# Substitutions in a minibinder against a DUF596 protein

The target is a DUF596 domain-containing protein from Roseateles sp.

Target sequence: MKQERYEWIRDSSEGMELDAVWDYVMEDACTFEDRKALFLHVLERLLREGNIKLIHMDTDIPMRGTVKEQIQQFSDAFPKTMDEMDLGEGNGIGLWFLTEQCPGGSAWQVPPLTGDQLPE

Starting binder: SRRIEELKEQILTIIYSVPIIEEVREDAEKFIEAVENGGSYRTKTKYLSRIVNGQDVPVALLAAMVLLRRELGIEKKANA

Backbone model:
Amino acid sequence: MKQERYEWIRDSSEGMELDAVWDYVMEDACTFEDRKALFLHVLERLLREGNIKLIHMDTDIPMRGTVKEQIQQFSDAFPKTMDEMDLGEGNGIGLWFLTEQCPGGSAWQVPPLTGDQLPE
Amino acid sequence: SRRIEELKEQILTIIYSVPIIEEVREDAEKFIEAVENGGSYRTKTKYLSRIVNGQDVPVALLAAMVLLRRELGIEKKANA
Repeated sequence: MKQERYEWIRDSSEGMELDAVWDYVMEDACTFEDRKALFLHVLERLLREGNIKLIHMDTDIPMRGTVKEQIQQFSDAFPKTMDEMDLGEGNGIGLWFLTEQCPGGSAWQVPPLTGDQLPE
Repeated sequence: SRRIEELKEQILTIIYSVPIIEEVREDAEKFIEAVENGGSYRTKTKYLSRIVNGQDVPVALLAAMVLLRRELGIEKKANA
């Protein structure tokens, strides 16, 4: 994925839930497996760059493990088909991310200050 | 926006004209309340998740609620 495309997805999904990231990688993928791979790649980058932490959405407790271990948890739990991702609904909107089968959700972090200015 | 109003109207039409379980209707009403009162993205997600895990939920209701939450996120960023 090109850096500019990643940055657009990061900025566009900020403050939203993971289904928004799933929606935004759609145009970059030809198959469900390609879309899953792109989603997990973007998720890993968001984590490693400190943009998000993953939390259990029912408790707000941070998910355990390294970034790589957390990505593996998502990969292991991930739907096998688009139909499973959408709970039989087939619109590609990512209903699975709202279910208990999903390991967690995003908590967007305030970025570290790199200068003496904040957005106004 | 017009799309946000259209999605709100679609949700309200479904919950008052399609047979659904009362708990689903109540959670959808709370979701709309959060939309109208400027509730957080997380609050809207809470009610949506309760509905997704419910029984006999119309697919069109789920789609409209997810899309409305997304449109509100987009609008907030456009106005920031």

All structures and binding outcomes here are computer predictions rather than measurements.

## Around target M16

Problem: The first candidate carries G73->Q in binder helix 4. How does it compare with the starting design?

Solution: The modelled interface is essentially unchanged, so the start remains the incumbent, the best design so far. Glutamine packs against target M16, which glycine only grazes, but gains and losses elsewhere may cancel any benefit.

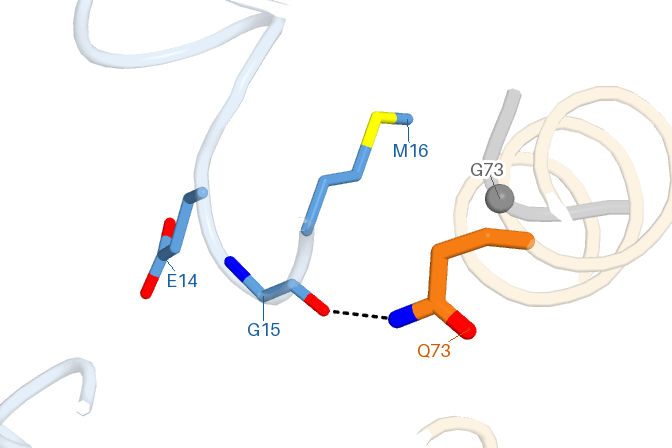
G73->Q, with the old residue in gray, the new in orange, and target E14, G15 and M16 in blue. Throughout, dashed lines are the polar contacts of just the one model drawn; the text follows the consensus of the predictions, so the two can differ.

Problem: What does Y41->M do in binder helix 3?

Solution: It is predicted to destabilize the complex. Tyrosine rests against target M16 and E17, whereas methionine only brushes them, and several helix 4 contacts disappear. A broad, rigid ring probably covers this patch better than a flexible chain.

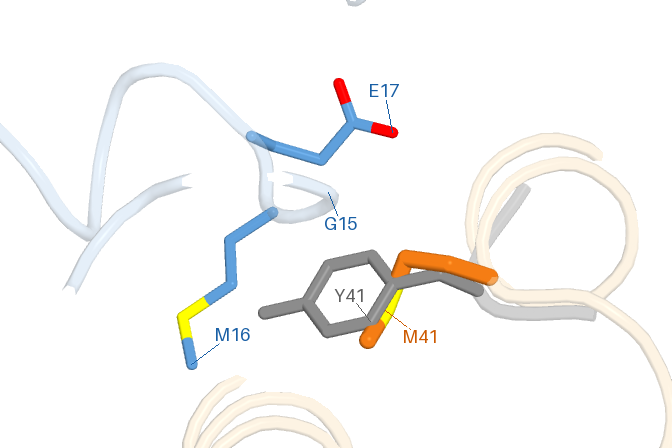
Y41->M beside target G15, M16 and E17.

Problem: How does Y41->T/A63->V, spanning binder helices 3 and 4, fare?

Solution: The modelled interface deteriorates. Valine packs against target N91 and I93, which alanine scarcely reaches, but the short threonine loses target M16 and E17. Given the methionine result, the missing ring is the likelier cause, though neither substitution is isolated.

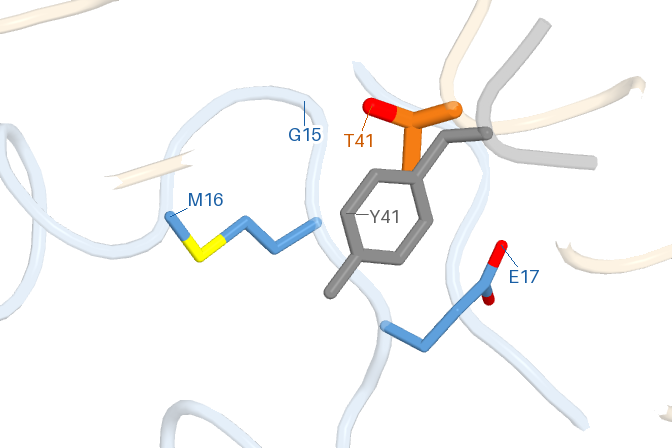
Y41->T near target G15, M16 and E17.

## Helix 3 and target E17 and D60

Problem: What follows from K46->R/L67->Q, in binder helices 3 and 4?

Solution: The modelled interface improves, and this candidate becomes the incumbent. Binder K46 has no stable partner, while R46 forms a salt bridge with target D60. Binder N53 also engages target L98 and T99. Position 67 makes no lasting contact either way, so arginine's longer reach is a plausible explanation, but the credit belongs to the pair.

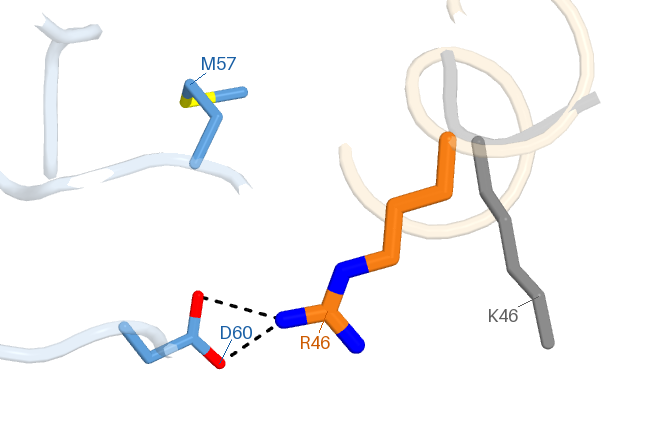
K46->R with target M57 and D60.

Problem: What is the effect of T45->F in binder helix 3?

Solution: The modelled interface deteriorates sharply. Threonine sits against target E17, but with phenylalanine the binder cannot be placed reliably. The ring may be too large for the space.

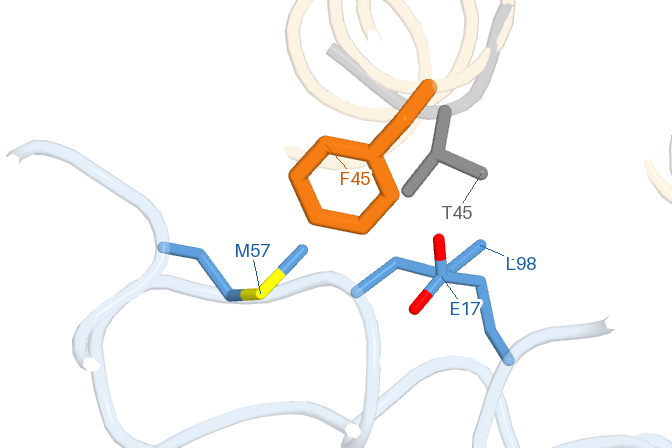
T45->F among target E17, M57 and L98.

Problem: How does R42->K/S49->A, on the same helix, compare with the incumbent?

Solution: The modelled interface holds level, and the incumbent stays. Lysine keeps the salt bridge to target E17 but loses arginine's contacts with target M57, D60 and S106. Alanine lacks the hydroxyl that lets serine hydrogen-bond to the backbone of target L98. The contacts do not explain why these losses cost so little.

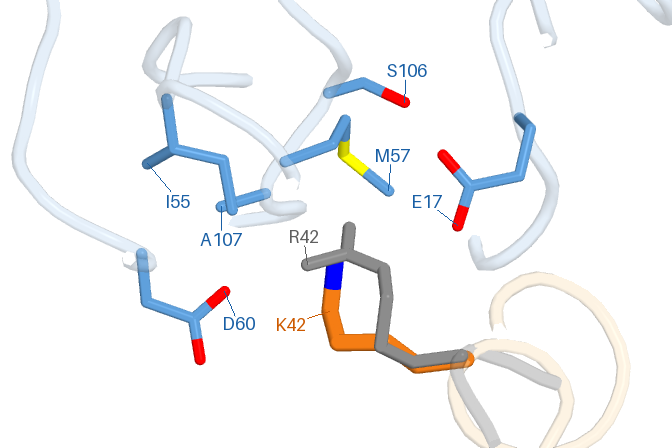
R42->K amid target E17, M57, D60 and S106.

## The target's M16, E17 and L98 patches

Problem: What happens with G73->F in binder helix 4?

Solution: This substitution is predicted to destabilize the complex. Phenylalanine packs against target G15 and M16, where glycine offers almost nothing. Despite further gains, helix 3 loses its salt bridge to target D60 from R46 and its hydrogen bonds to target L98. Accommodating the ring may shift the binder.

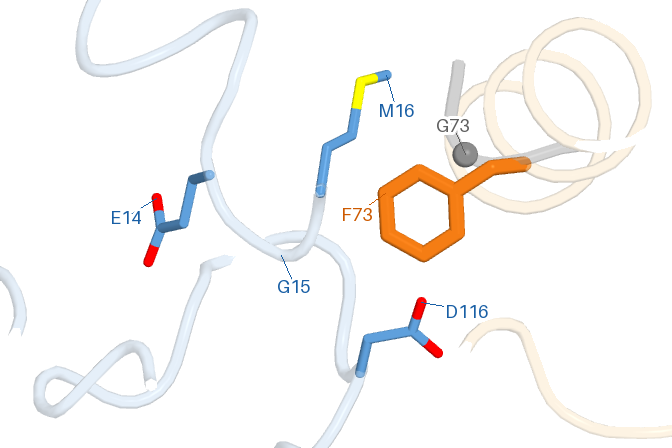
G73->F beside target E14, G15 and M16.

Problem: How does the complex respond to V52->R in binder helix 3?

Solution: The modelled interface deteriorates severely. Valine lies against target L98, a natural hydrophobic pairing, while arginine yields no trustworthy binding arrangement. Its length, its charge or both may be responsible.

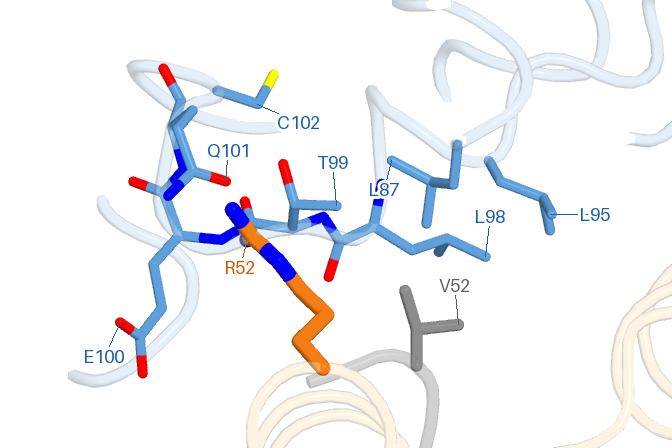
V52->R, overlaid on the earlier design's pose, near target L95, L98 and T99.

Problem: What does binder substitution R42->K do alone?

Solution: It is predicted to stabilize the complex and joins K46->R/L67->Q in the incumbent. Lysine gives up arginine's salt bridge to target D60 but keeps the one to target E17, against which it now also packs. Packing with target M57 and the hydrogen bond to the target S106 backbone survive. The slimmer side chain may fit better while binder R46 attends to target D60. Comparison with R42->K/S49->A suggests that removing the serine cancels this gain.

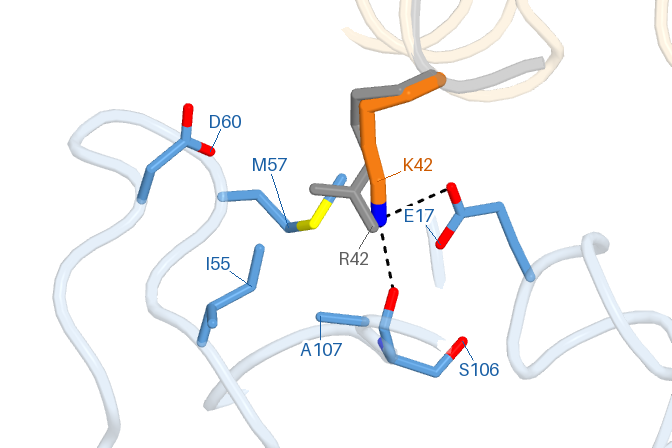
R42->K with target E17, M57, D60 and S106.

Problem: How does T45->F fare in this new incumbent?

Solution: It is predicted to destabilize the complex greatly. The binder, whose threonine still meets target E17, again has no dependable placement with phenylalanine. The neighboring lysine apparently does not make room.

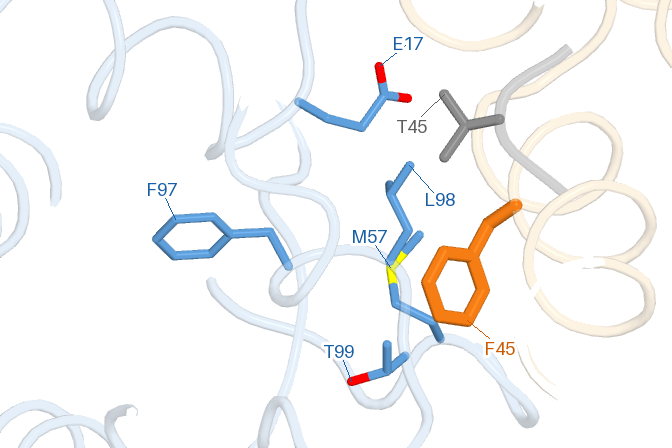
T45->F near target E17, M57, F97 and L98.

Problem: And G73->F in the same incumbent?

Solution: The modelled interface deteriorates. Glycine's faint contact gives way to packing against target G15, M16 and E120, but binder K42 loses its polar links to target E17 and S106. Once more, added bulk on helix 4 seems to come at helix 3's expense.

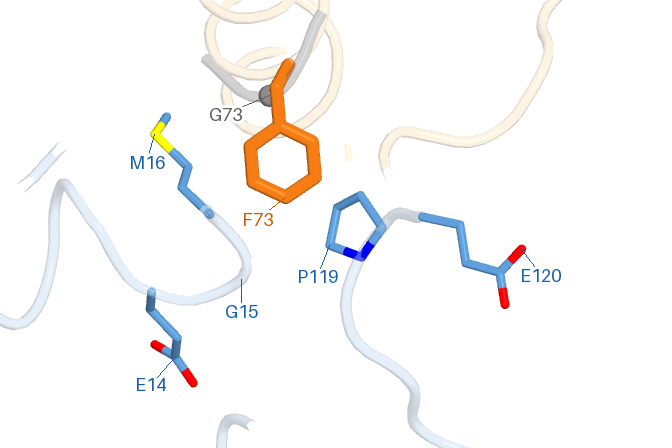
G73->F beside target G15, M16 and E120.

Problem: What comes of V24->A/V52->R, in binder helices 2 and 3?

Solution: A large destabilization is predicted, with no reliable docking. In the incumbent, V24 has no persistent target contact, while V52 meets target L98. The earlier result for arginine alone makes it the main suspect.

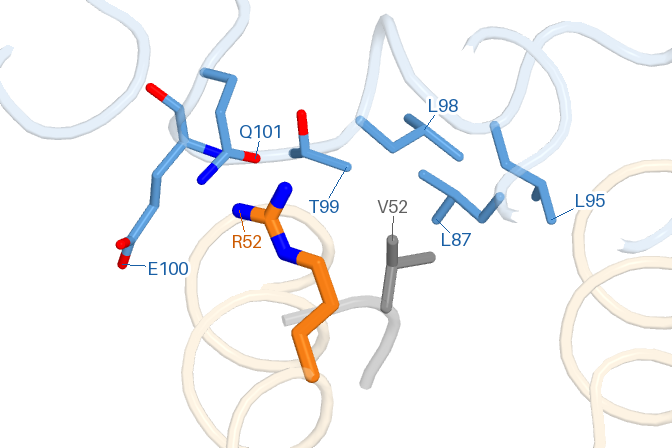
V52->R, superimposed on the earlier design's pose, with target L95, L98 and T99.

Problem: How does L48->I/K76->M, in binder helices 3 and 4, compare?

Solution: The modelled interface is about the same, and neither substitution is kept. Isoleucine packs against target L98 as leucine does, consistent with their similar size and hydrophobicity. Neither residue at position 76 steadily engages the target.

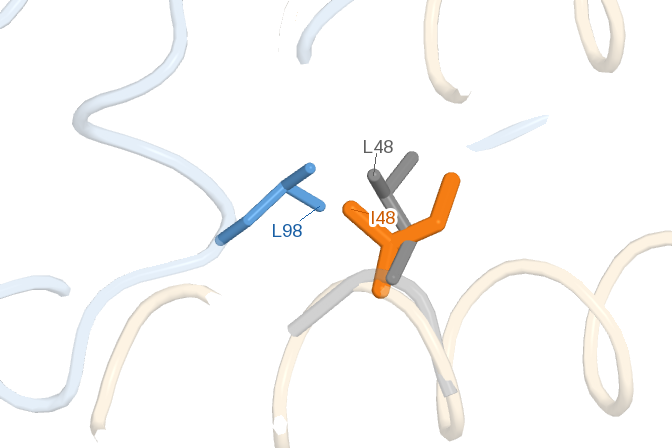
L48->I next to target L98.

Problem: What results from I14->V/T45->F, in binder helices 1 and 3?

Solution: The modelled interface deteriorates steeply, leaving the binder's position uncertain. The incumbent's I14 makes no regular target contact, so replacing T45, which lies against target E17, is the probable cause.

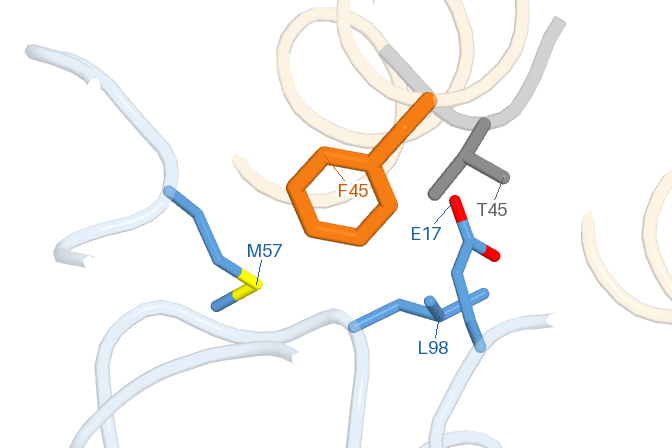
T45->F with target E17, M57 and L98.

Problem: What does V52->R do by itself in the current incumbent?

Solution: It is predicted to destabilize the complex strongly, and no credible bound arrangement emerges. Replacing the valine beside target L98 with arginine is thus sufficient, without V24->A.

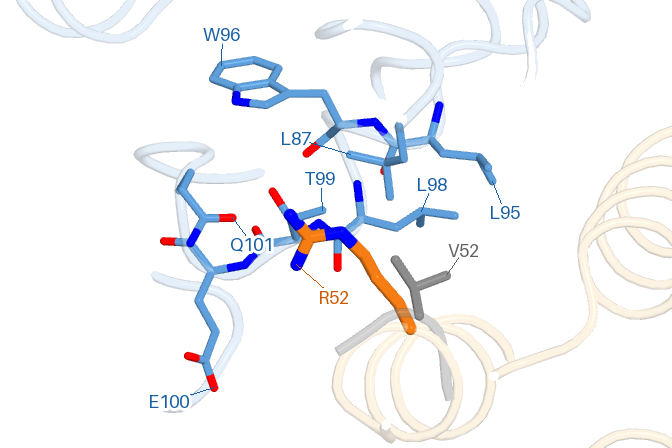
V52->R, placed on the earlier design's pose, among target L95, W96, L98 and T99.

Problem: How does T45->F/S49->A, on successive turns of binder helix 3, turn out?

Solution: The modelled interface deteriorates drastically. The original residues contact target E17 and the target L98 backbone, respectively, but the candidate's placement is too uncertain to assign contacts. A smaller neighbor does not rescue phenylalanine.

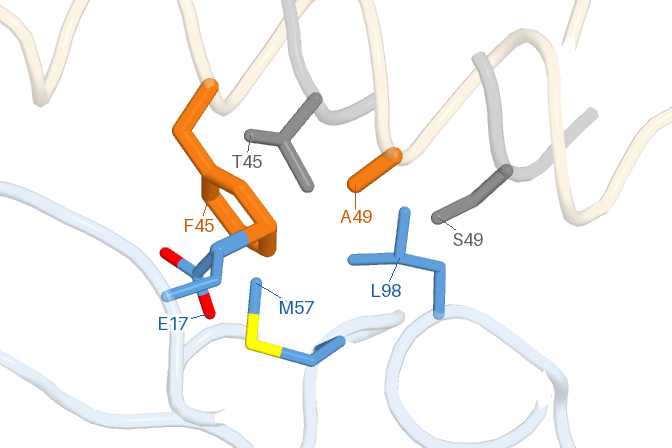
T45->F/S49->A near target E17, M57 and L98.

## The target's acidic D11, E14 and D60

Problem: What is the effect of K77->R in binder helix 4?

Solution: Destabilization of the complex is predicted. Arginine keeps the hydrogen bond to the target D11 backbone and packs against that residue. However, it loses lysine's packing with target S12, along with the salt bridge and backbone hydrogen bond to target E14. Charge is conserved, so the shape of lysine's compact tip probably matters.

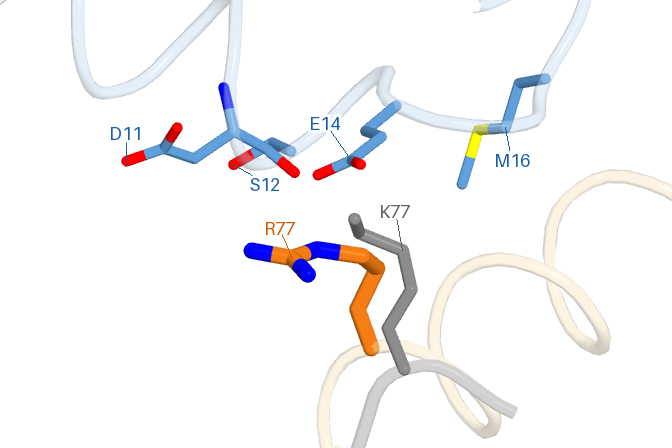
K77->R beside target D11, S12 and E14.

Problem: What does R46->Y do in binder helix 3?

Solution: The modelled interface deteriorates greatly. Uncharged tyrosine cannot replace the salt bridge to target D60 and finds no stable partner. Binder S49 also loses its hydrogen bond to target L98, and binder K77 its salt bridge to target E14, which may explain the size of the effect.

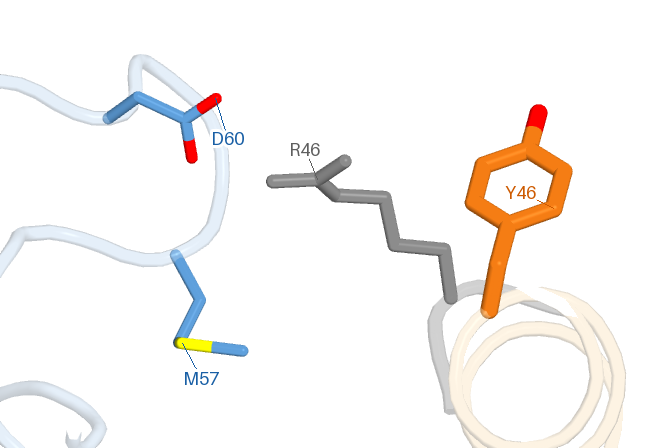
R46->Y with target M57 and D60.

## The whole interface

The best design carries R42->K/K46->R/L67->Q, and its modelled interface is confidently predicted and greatly improved over the start.

Final binder: SRRIEELKEQILTIIYSVPIIEEVREDAEKFIEAVENGGSYKTKTRYLSRIVNGQDVPVALLAAMVQLRRELGIEKKANA

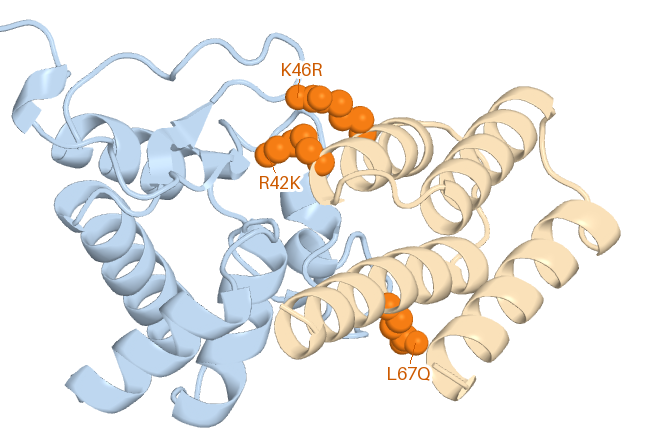
The final complex, with the target in pale blue, the binder in pale orange, and side chains that differ from the start as orange spheres.

The predictions favor positive side chains matched individually to the target's acids: binder K42 for target E17, binder R46 for target D60, and binder K77 for target E14. Lysine and arginine are not interchangeable here. Binder R69 and R70 also form salt bridges in the target's D19 and D23 patch, though no candidate tests them.

They also favor a ring at binder position 41, a small residue such as threonine at 45, serine's hydroxyl at 49, and aliphatic residues at 48 and 52 against target L98. Binder N53 adds hydrogen bonds to the target backbone, and binder V59, L62 and V66 add packing, all untested.

The predictions argue against phenylalanine at binder position 45, tyrosine at 46 and arginine at 52, and less strongly against phenylalanine at 73, arginine at 77 or losing the ring at 41. Extra local packing appears to be a poor trade when it costs polar contacts elsewhere.